# Antibody Fv design against a DUF4178 domain-containing protein

Target, a DUF4178 domain-containing protein from Flavobacteriales: MKIKDKVYCKDIGIYSGQLTKRKNYIVEEKNAENIRIWNDEGKLRWYSDFYFSLNNEPEITSIHIDDEIENIESDAIEVSIEFSDKTKYGMTFTTPQYLDKILDKESYFSSKHFMIIKYLTEESIKSTVLKLDEQNELIENCKKYE

Starting Fv, numbered sequentially within VH and VL: VH: DVQLQESGPSLVKPSQTLSLTCSVTGDSKDAGQWSWIRKFPGNRLEYMGYVSRLIPLLYNPSLKSRISITRDTSKNQYYLDLNSVTTEDTATYYCANRRIEYWGQGTLVTVSA VL: DIVLTQSPATLSVTPGNSVSLSCRASQSAGGLLHWYQQKSHESPRLLIKANSTLMSGIPSRFSGSGSGTDFTLSINSVETEDFGMYFCQQRYASLLTFGGGTKLEIK

Backbone model:
Amino acid sequence: MKIKDKVYCKDIGIYSGQLTKRKNYIVEEKNAENIRIWNDEGKLRWYSDFYFSLNNEPEITSIHIDDEIENIESDAIEVSIEFSDKTKYGMTFTTPQYLDKILDKESYFSSKHFMIIKYLTEESIKSTVLKLDEQNELIENCKKYE
Amino acid sequence: DVQLQESGPSLVKPSQTLSLTCSVTGDSKDAGQWSWIRKFPGNRLEYMGYVSRLIPLLYNPSLKSRISITRDTSKNQYYLDLNSVTTEDTATYYCANRRIEYWGQGTLVTVSA
Amino acid sequence: DIVLTQSPATLSVTPGNSVSLSCRASQSAGGLLHWYQQKSHESPRLLIKANSTLMSGIPSRFSGSGSGTDFTLSINSVETEDFGMYFCQQRYASLLTFGGGTKLEIK
């Protein structure tokens, strides 16, 4: 990255309210590992260049809950996520109670692409997907389809 | 509408592997999540397990050592393999969606010497 | 495992009369007890889900009630097309189980 490059926020880190995922910023100053930009509050601040990229990411266009949620406290629900470039990803949401019932019959449970939340509601699932995206953690927790 | 159709041999010898296919056609918002159920002589129903794209296969513990459910998404087909069968595995086998809301027509498999 | 016991095993009824079919669970089935109908030479058909929710296309003469361990399927004014097998099924435990069935037959 160099001075006057347009860079995009890929990870908001702890900077909710200051940085917005996928928003572009202009590099006003830089050093070896940091850039200085005008943030969302209109303040000129230093940030690690870790939070930025020269290329922007496709946007989430849909979050589908792929099955009926029968028990918000004890279920396992697959969720499909589509991006603006038509790529599709999936992950499973479940609860501690559901896993406990499985472990009553199995000595262990091991699975990739798994998210444990307290309650399975449409709101809690969607908000978690969006938070993972803001923290640049969504794709690493998903399986790419097709 | 989603349509499910079971197919496979109607007669299997003891100790062999029972292999069935579930072919899925039509539009479904439940794509990728399919169950197998069997009905014994005398009308007893038994849930066997299901397969999905992400959730590991969940099997009835009594069948765990003998059962395998696999898929070929390019053909929209789902397969049941039950190893080391005995005459006690004689039943009508159904495929269904994960929540068992709609069922295939069923196929009778007889295990006999 | 949750064992479901259906009673009676056979129920003979004259069309026009009302009946109740019992399903008793060995432990709580929560709000996840379901009812299926299977007529001769047909696949099972879901009638009632989650104790009492009538599925689309099922006649209103069918209703489900109960909670915990005791569940009832009621058929008001039985019609000739209602004869066949009825099964309860729970999805509360990790192992899904079915009841032994009740045969509804003409008296």

All structures here are computer models, and all binding effects are predicted by scoring them rather than measured.

## 1. VH Gln33Tyr/VH Glu101Arg/VL Ala29Asn

VH Gln33 in CDR-H1 rests against target Glu78, VH Glu101 in CDR-H3 lies near the like-charged target Glu68, and VL Ala29 in CDR-L1 has no stable contact. The triple replacement scores above the starting design and becomes the running best.

VH Tyr33 packs against target Asp67 and Glu78 and hydrogen-bonds to the Glu78 backbone. VH Arg101 forms salt bridges with target Glu68 and Glu70, while VL Asn29 grazes target Lys101. Relief of charge repulsion is a plausible benefit, but this trial cannot apportion credit.

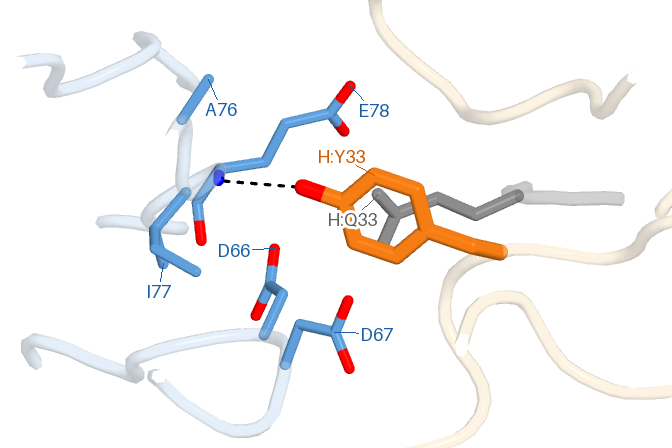
VH Gln33Tyr near target Asp67 and Glu78, with the old side chain gray, the new one orange and target residues blue. Here and below, any dashes link polar atoms that lie close in one sampled model; the description keeps to bonds found in a majority of the models.

## 2. VL Asn29Tyr

VL Asn29 makes only marginal contact with Lys101 on a target helix. With tyrosine here, the design scores far below the running best. No reliable pose emerges, so contacts cannot explain the loss, although the ring may be too bulky.

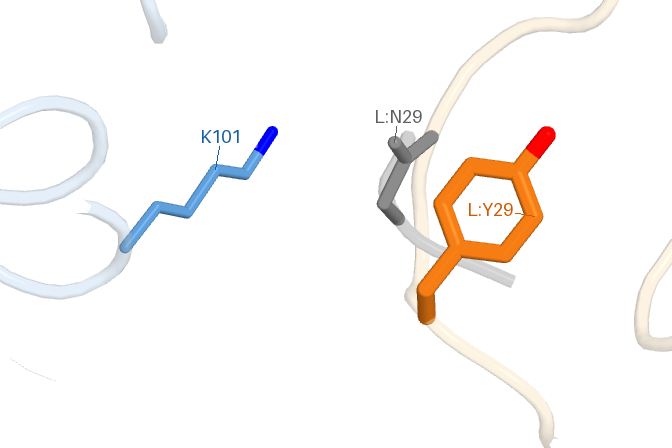
VL Asn29Tyr beside target Lys101.

## 3. VL Gly30Asp

VL Gly30, in CDR-L1, has no side chain and no persistent contact with the target. Aspartate is predicted to strengthen binding and is carried forward. It hydrogen-bonds to Asn71 in a target loop, suggesting that a short polar side chain reaches a partner unavailable to glycine.

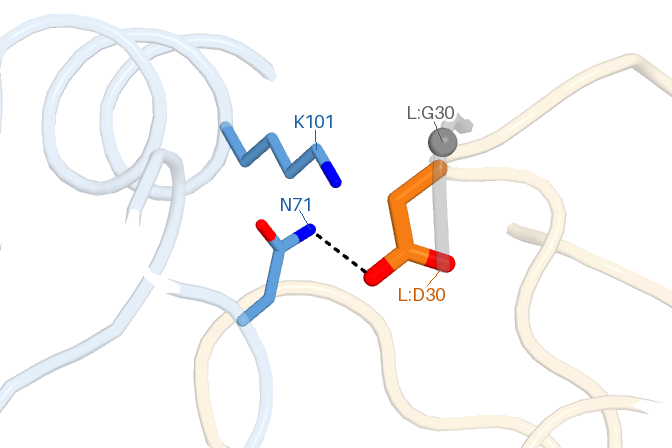
VL Gly30Asp with target Asn71 and Lys101.

## 4. VL Ala93Leu

VL Ala93 in CDR-L3 nestles against Tyr98, Lys101 and Ile102 of the target helix. The leucine variant underperforms in silico and is dropped.

Leucine touches the same residues, while the VL Tyr92 hydrogen bond to target Asp104 and the VH Arg98 salt bridge to target Asp75 disappear. The extra volume probably shifts a loop that already fits closely.

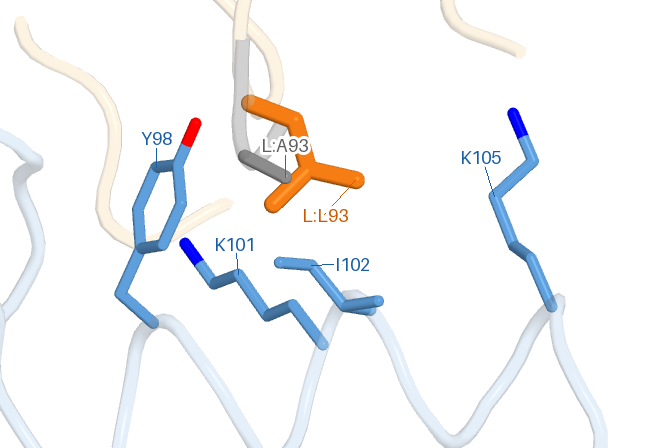
VL Ala93Leu against target Tyr98, Lys101 and Ile102.

## 5. VL Tyr92Glu

VL Tyr92, also in CDR-L3, lies along target Lys101, Asp104 and Lys105 and hydrogen-bonds to Asp104. Glutamate is predicted to bind far worse than the running best.

It forms a salt bridge with target Lys105 but gives up the ring's packing and the hydrogen bond, and VL Ala93 loses target Ile102. An exposed ion pair seems a poor substitute for broad contact with the helix.

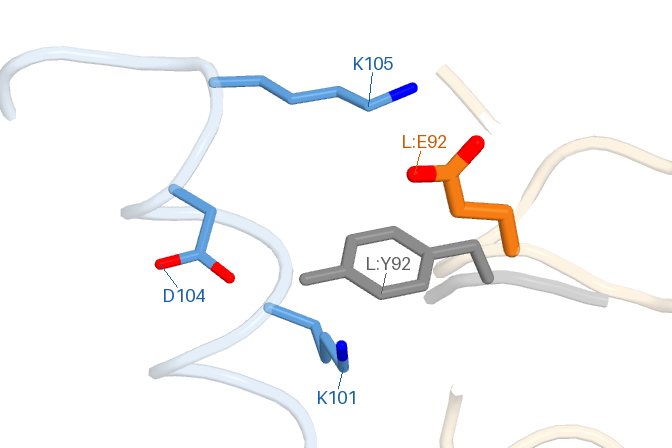
VL Tyr92Glu with target Lys101, Asp104 and Lys105.

## 6. VL Arg91Leu

VL Arg91 in CDR-L3 forms salt bridges with target Glu70 and Asp75 and hydrogen-bonds to the backbone of target Ser74. The leucine variant is greatly inferior by the score. Leucine only brushes target Glu70, and having neither charge nor side-chain donors, it presumably leaves this acidic loop unsatisfied.

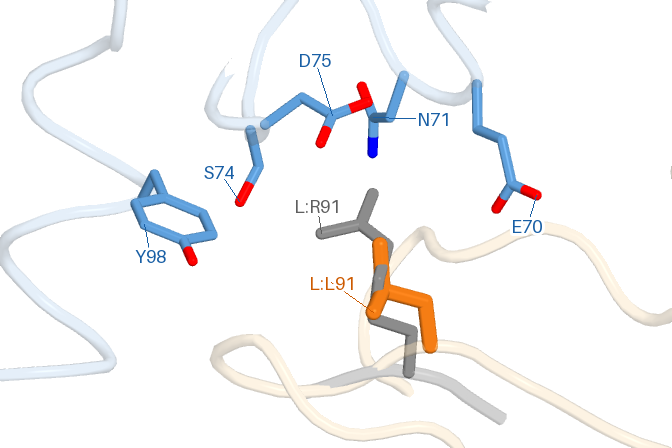
VL Arg91Leu near target Glu70, Ser74 and Asp75.

## 7. VL Ser94Tyr

VL Ser94 in CDR-L3 hydrogen-bonds to target Tyr98. Replacing it with tyrosine is predicted to weaken binding sharply.

The ring packs against target Ile102 instead, and hydrogen bonds vanish from VL Asn29, His34 and Arg91 to target Lys101, Glu70 and the Ser74 backbone, respectively. Such scattered losses suggest that the bulk displaces VL.

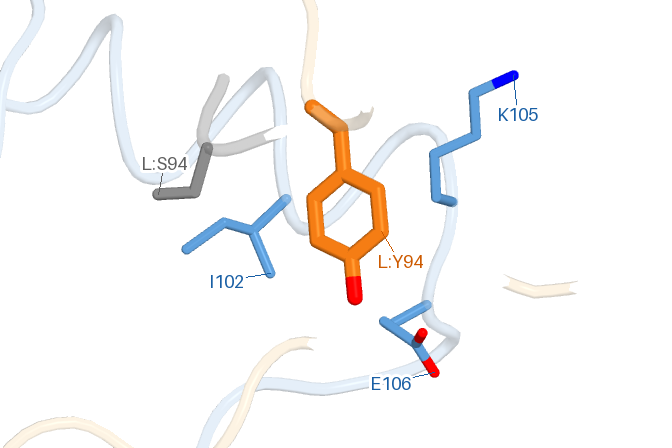
VL Ser94Tyr near target Ile102, Lys105 and Glu106, with the old binder superimposed on the new pose.

## 8. VH Leu54Tyr/VH Arg101Trp/VL Tyr92Asn

VH Leu54 in CDR-H2 contacts target Glu78, Gly90, Met91, Lys143 and Tyr145. VH Arg101 pairs with target Glu68 and Glu70, and VL Tyr92 covers target Lys101, Asp104 and Lys105. Together, the replacements score below the running best and are discarded.

VH Tyr54 retains only target Glu78, where it adds a backbone hydrogen bond, and Tyr145. VH Trp101 leans on target Glu68 without a salt bridge, and VL Asn92 scarcely reaches target Lys101. Each site gives something up, so the loss cannot be assigned to any one.

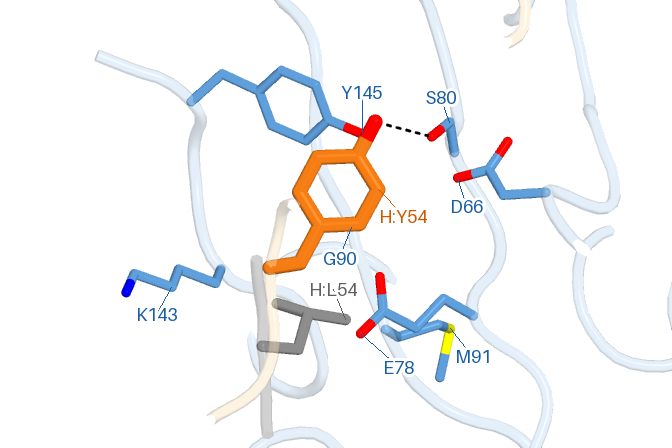
VH Leu54Tyr among target Glu78, Gly90, Met91, Lys143 and Tyr145.

## 9. VL Arg91Thr

VL Arg91 engages target Glu70, Ser74 and Asp75. Threonine at this position underperforms severely in silico. The model finds no dependable pose, leaving no contacts to interpret, but a short, neutral side chain is unlikely to span the loop as arginine does.

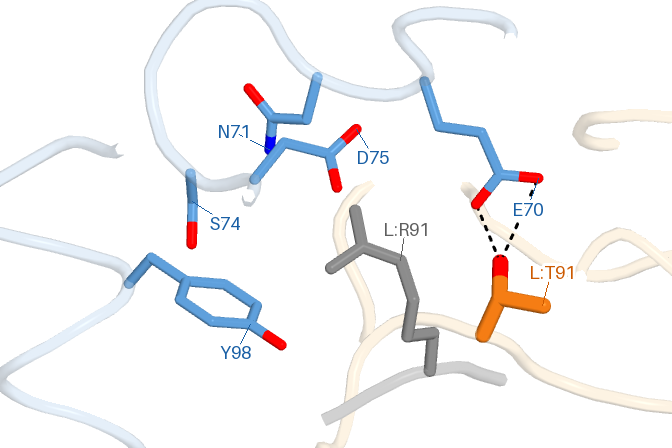
VL Arg91Thr near target Glu70, Ser74 and Asp75.

## 10. VH Tyr33Leu

VH Tyr33 packs against target Asp66, Asp67 and Glu78 and hydrogen-bonds to the Glu78 backbone. The leucine variant scores about level with the running best, so tyrosine stays.

Leucine still touches target Asp66 and Glu78 but makes no hydrogen bond, and VH Arg98 loses its salt bridge to target Asp75. Moderate packing apparently suffices here.

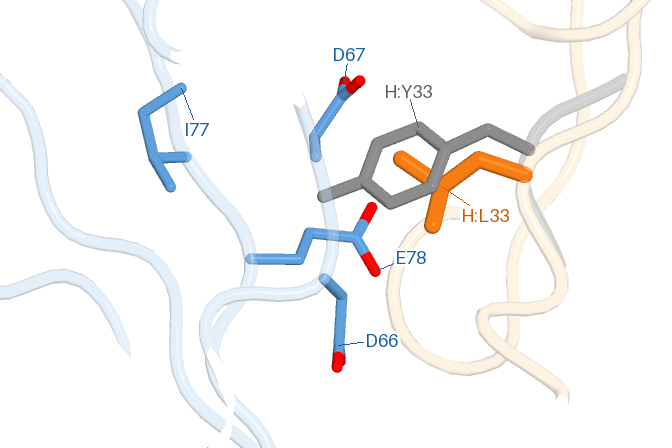
VH Tyr33Leu with target Asp66, Asp67 and Glu78.

## 11. VH Arg101His

VH Arg101 forms salt bridges with target Glu68 and Glu70. Histidine leaves predicted binding essentially unchanged and is not adopted.

It makes only glancing contact with target Glu68, while VH Ile55 gains contacts with target Ala76 and Glu78. Either the salt bridges contribute little or these gains offset them. Any benefit at this position in trial 1 may have come from removing the glutamate.

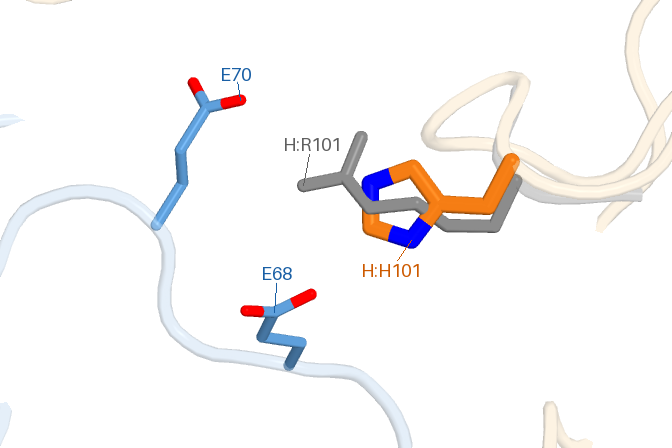
VH Arg101His beside target Glu68 and Glu70.

## 12. VL Ser94Leu

VL Ser94 offers its small hydroxyl to target Tyr98. The leucine variant is predicted to bind worse, and serine is retained.

Leucine packs against target Tyr98, Lys101 and Ile102 but cannot keep the hydrogen bond. As with tyrosine, VL Asn29 and His34 also lose their hydrogen bonds, again suggesting that a larger residue disturbs how VL sits.

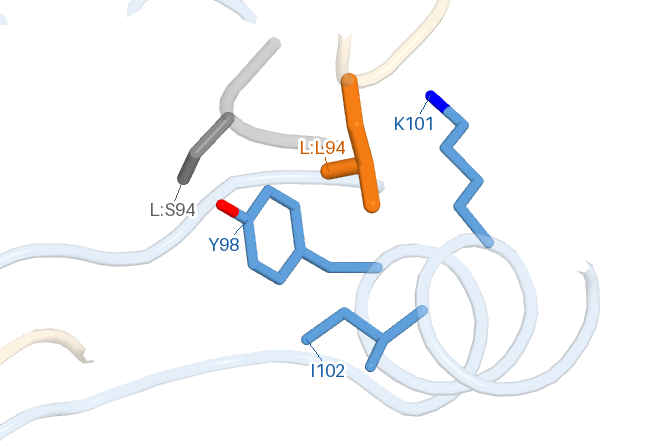
VL Ser94Leu against target Tyr98, Lys101 and Ile102.

## 13. VL Tyr92Ser

VL Tyr92 combines packing along the target helix with a hydrogen bond to target Asp104. With serine, the design scores far below the running best.

Serine hardly reaches target Lys105, and VL Arg91 loses its salt bridge to target Asp75. A hydroxyl alone is apparently insufficient. Taken with glutamate and asparagine, this points to the ring's reach and surface.

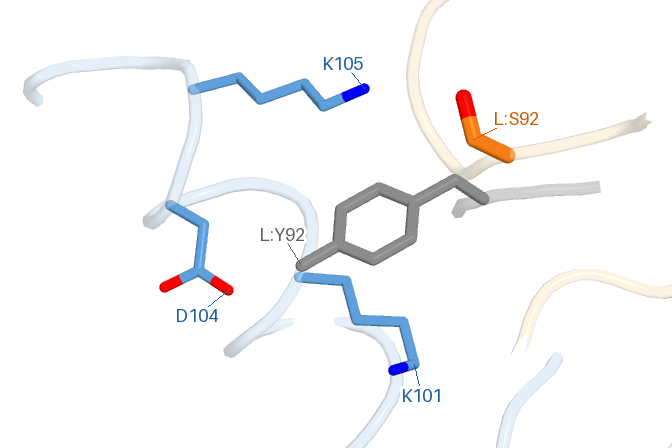
VL Tyr92Ser with target Lys101, Asp104 and Lys105.

## 14. VL Arg91Lys

VL Arg91 links target Glu70 and Asp75 to the Ser74 backbone. Lysine, which has the same charge, is predicted to weaken binding greatly.

It keeps only the salt bridge to target Asp75, and VL His34 loses its hydrogen bond to target Glu70. Alongside leucine and threonine, this implies that the site needs arginine's broad guanidinium group, which can serve several acceptors at once.

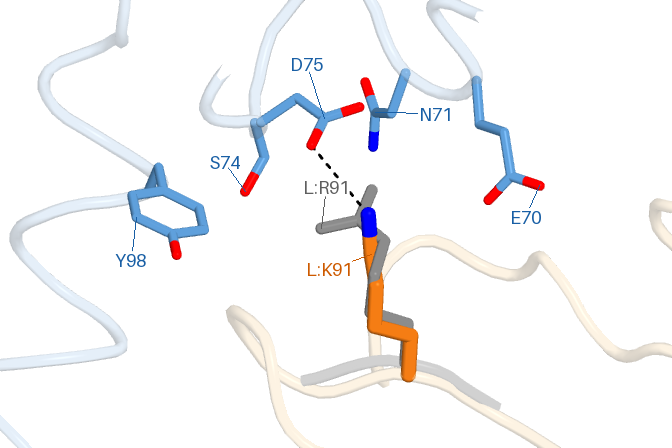
VL Arg91Lys near target Glu70, Ser74 and Asp75.

## 15. VH Arg98Asn

VH Arg98 in CDR-H3 forms salt bridges with target Asp67 and Asp75 and hydrogen-bonds to the backbone of target Ala76. The asparagine variant outperforms the running best in silico and replaces it.

Asparagine hydrogen-bonds to the backbone of target Glu68. VH Gly32 and Tyr33 gain backbone hydrogen bonds to target Asp67, and VH Tyr33 leaves target Glu78 to bond with the Ala76 backbone. The shorter side chain may let CDR-H1 settle against the acidic loop, outweighing the lost salt bridges.

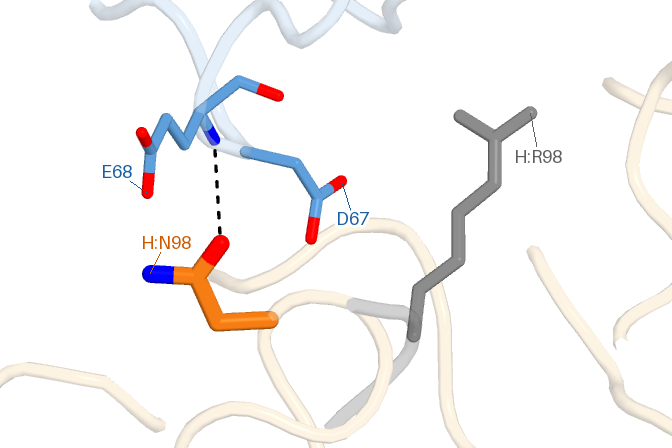
VH Arg98Asn near target Asp67 and Glu68, with the old binder superimposed on the new pose.

## The resulting design

The overall best carries VH Gln33Tyr/Arg98Asn/Glu101Arg and VL Ala29Asn/Gly30Asp. It scores far above the start, although its modelled interface is only moderately confident.

Final sequences: VH: DVQLQESGPSLVKPSQTLSLTCSVTGDSKDAGYWSWIRKFPGNRLEYMGYVSRLIPLLYNPSLKSRISITRDTSKNQYYLDLNSVTTEDTATYYCANNRIRYWGQGTLVTVSA VL: DIVLTQSPATLSVTPGNSVSLSCRASQSNDGLLHWYQQKSHESPRLLIKANSTLMSGIPSRFSGSGSGTDFTLSINSVETEDFGMYFCQQRYASLLTFGGGTKLEIK

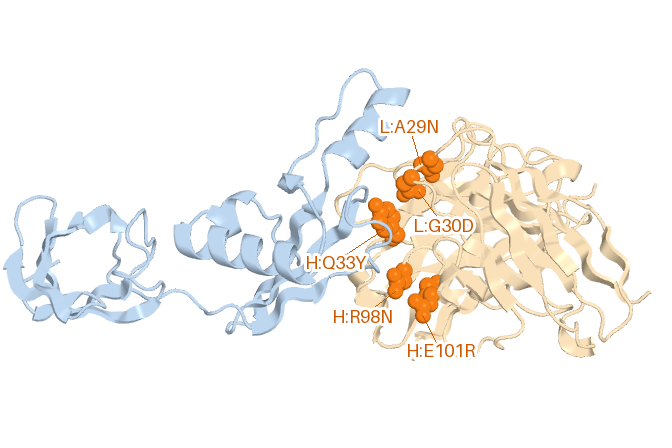
The final complex, with the target pale blue, the binder pale orange and side chains that differ from the start as orange spheres.

## What the predictions favor

At the target's acidic loop, the predictions favor arginine specifically at VL 91, engaging target Glu70, Ser74 and Asp75. They also favor short polar residues at VL 30 (aspartate, facing target Asn71) and VH 98 (asparagine, facing the target Glu68 backbone). More positive charge is not automatically better: VH 101 accepts histidine as readily as arginine, though an acid there is probably best avoided.

Along the target helix, they favor tyrosine at VL 92, spanning target Lys101, Asp104 and Lys105, followed by small residues, alanine at VL 93 and serine at VL 94, against target Tyr98 and Ile102.

Around target Glu78, VH Ser52 to Ile55 supply hydrogen bonds and aliphatic packing, though none is tested alone. Nearby VH 33 tolerates tyrosine or leucine.

The changes to avoid are giving up VL Arg91 or Tyr92 and adding bulk at VL 29, 93 or 94.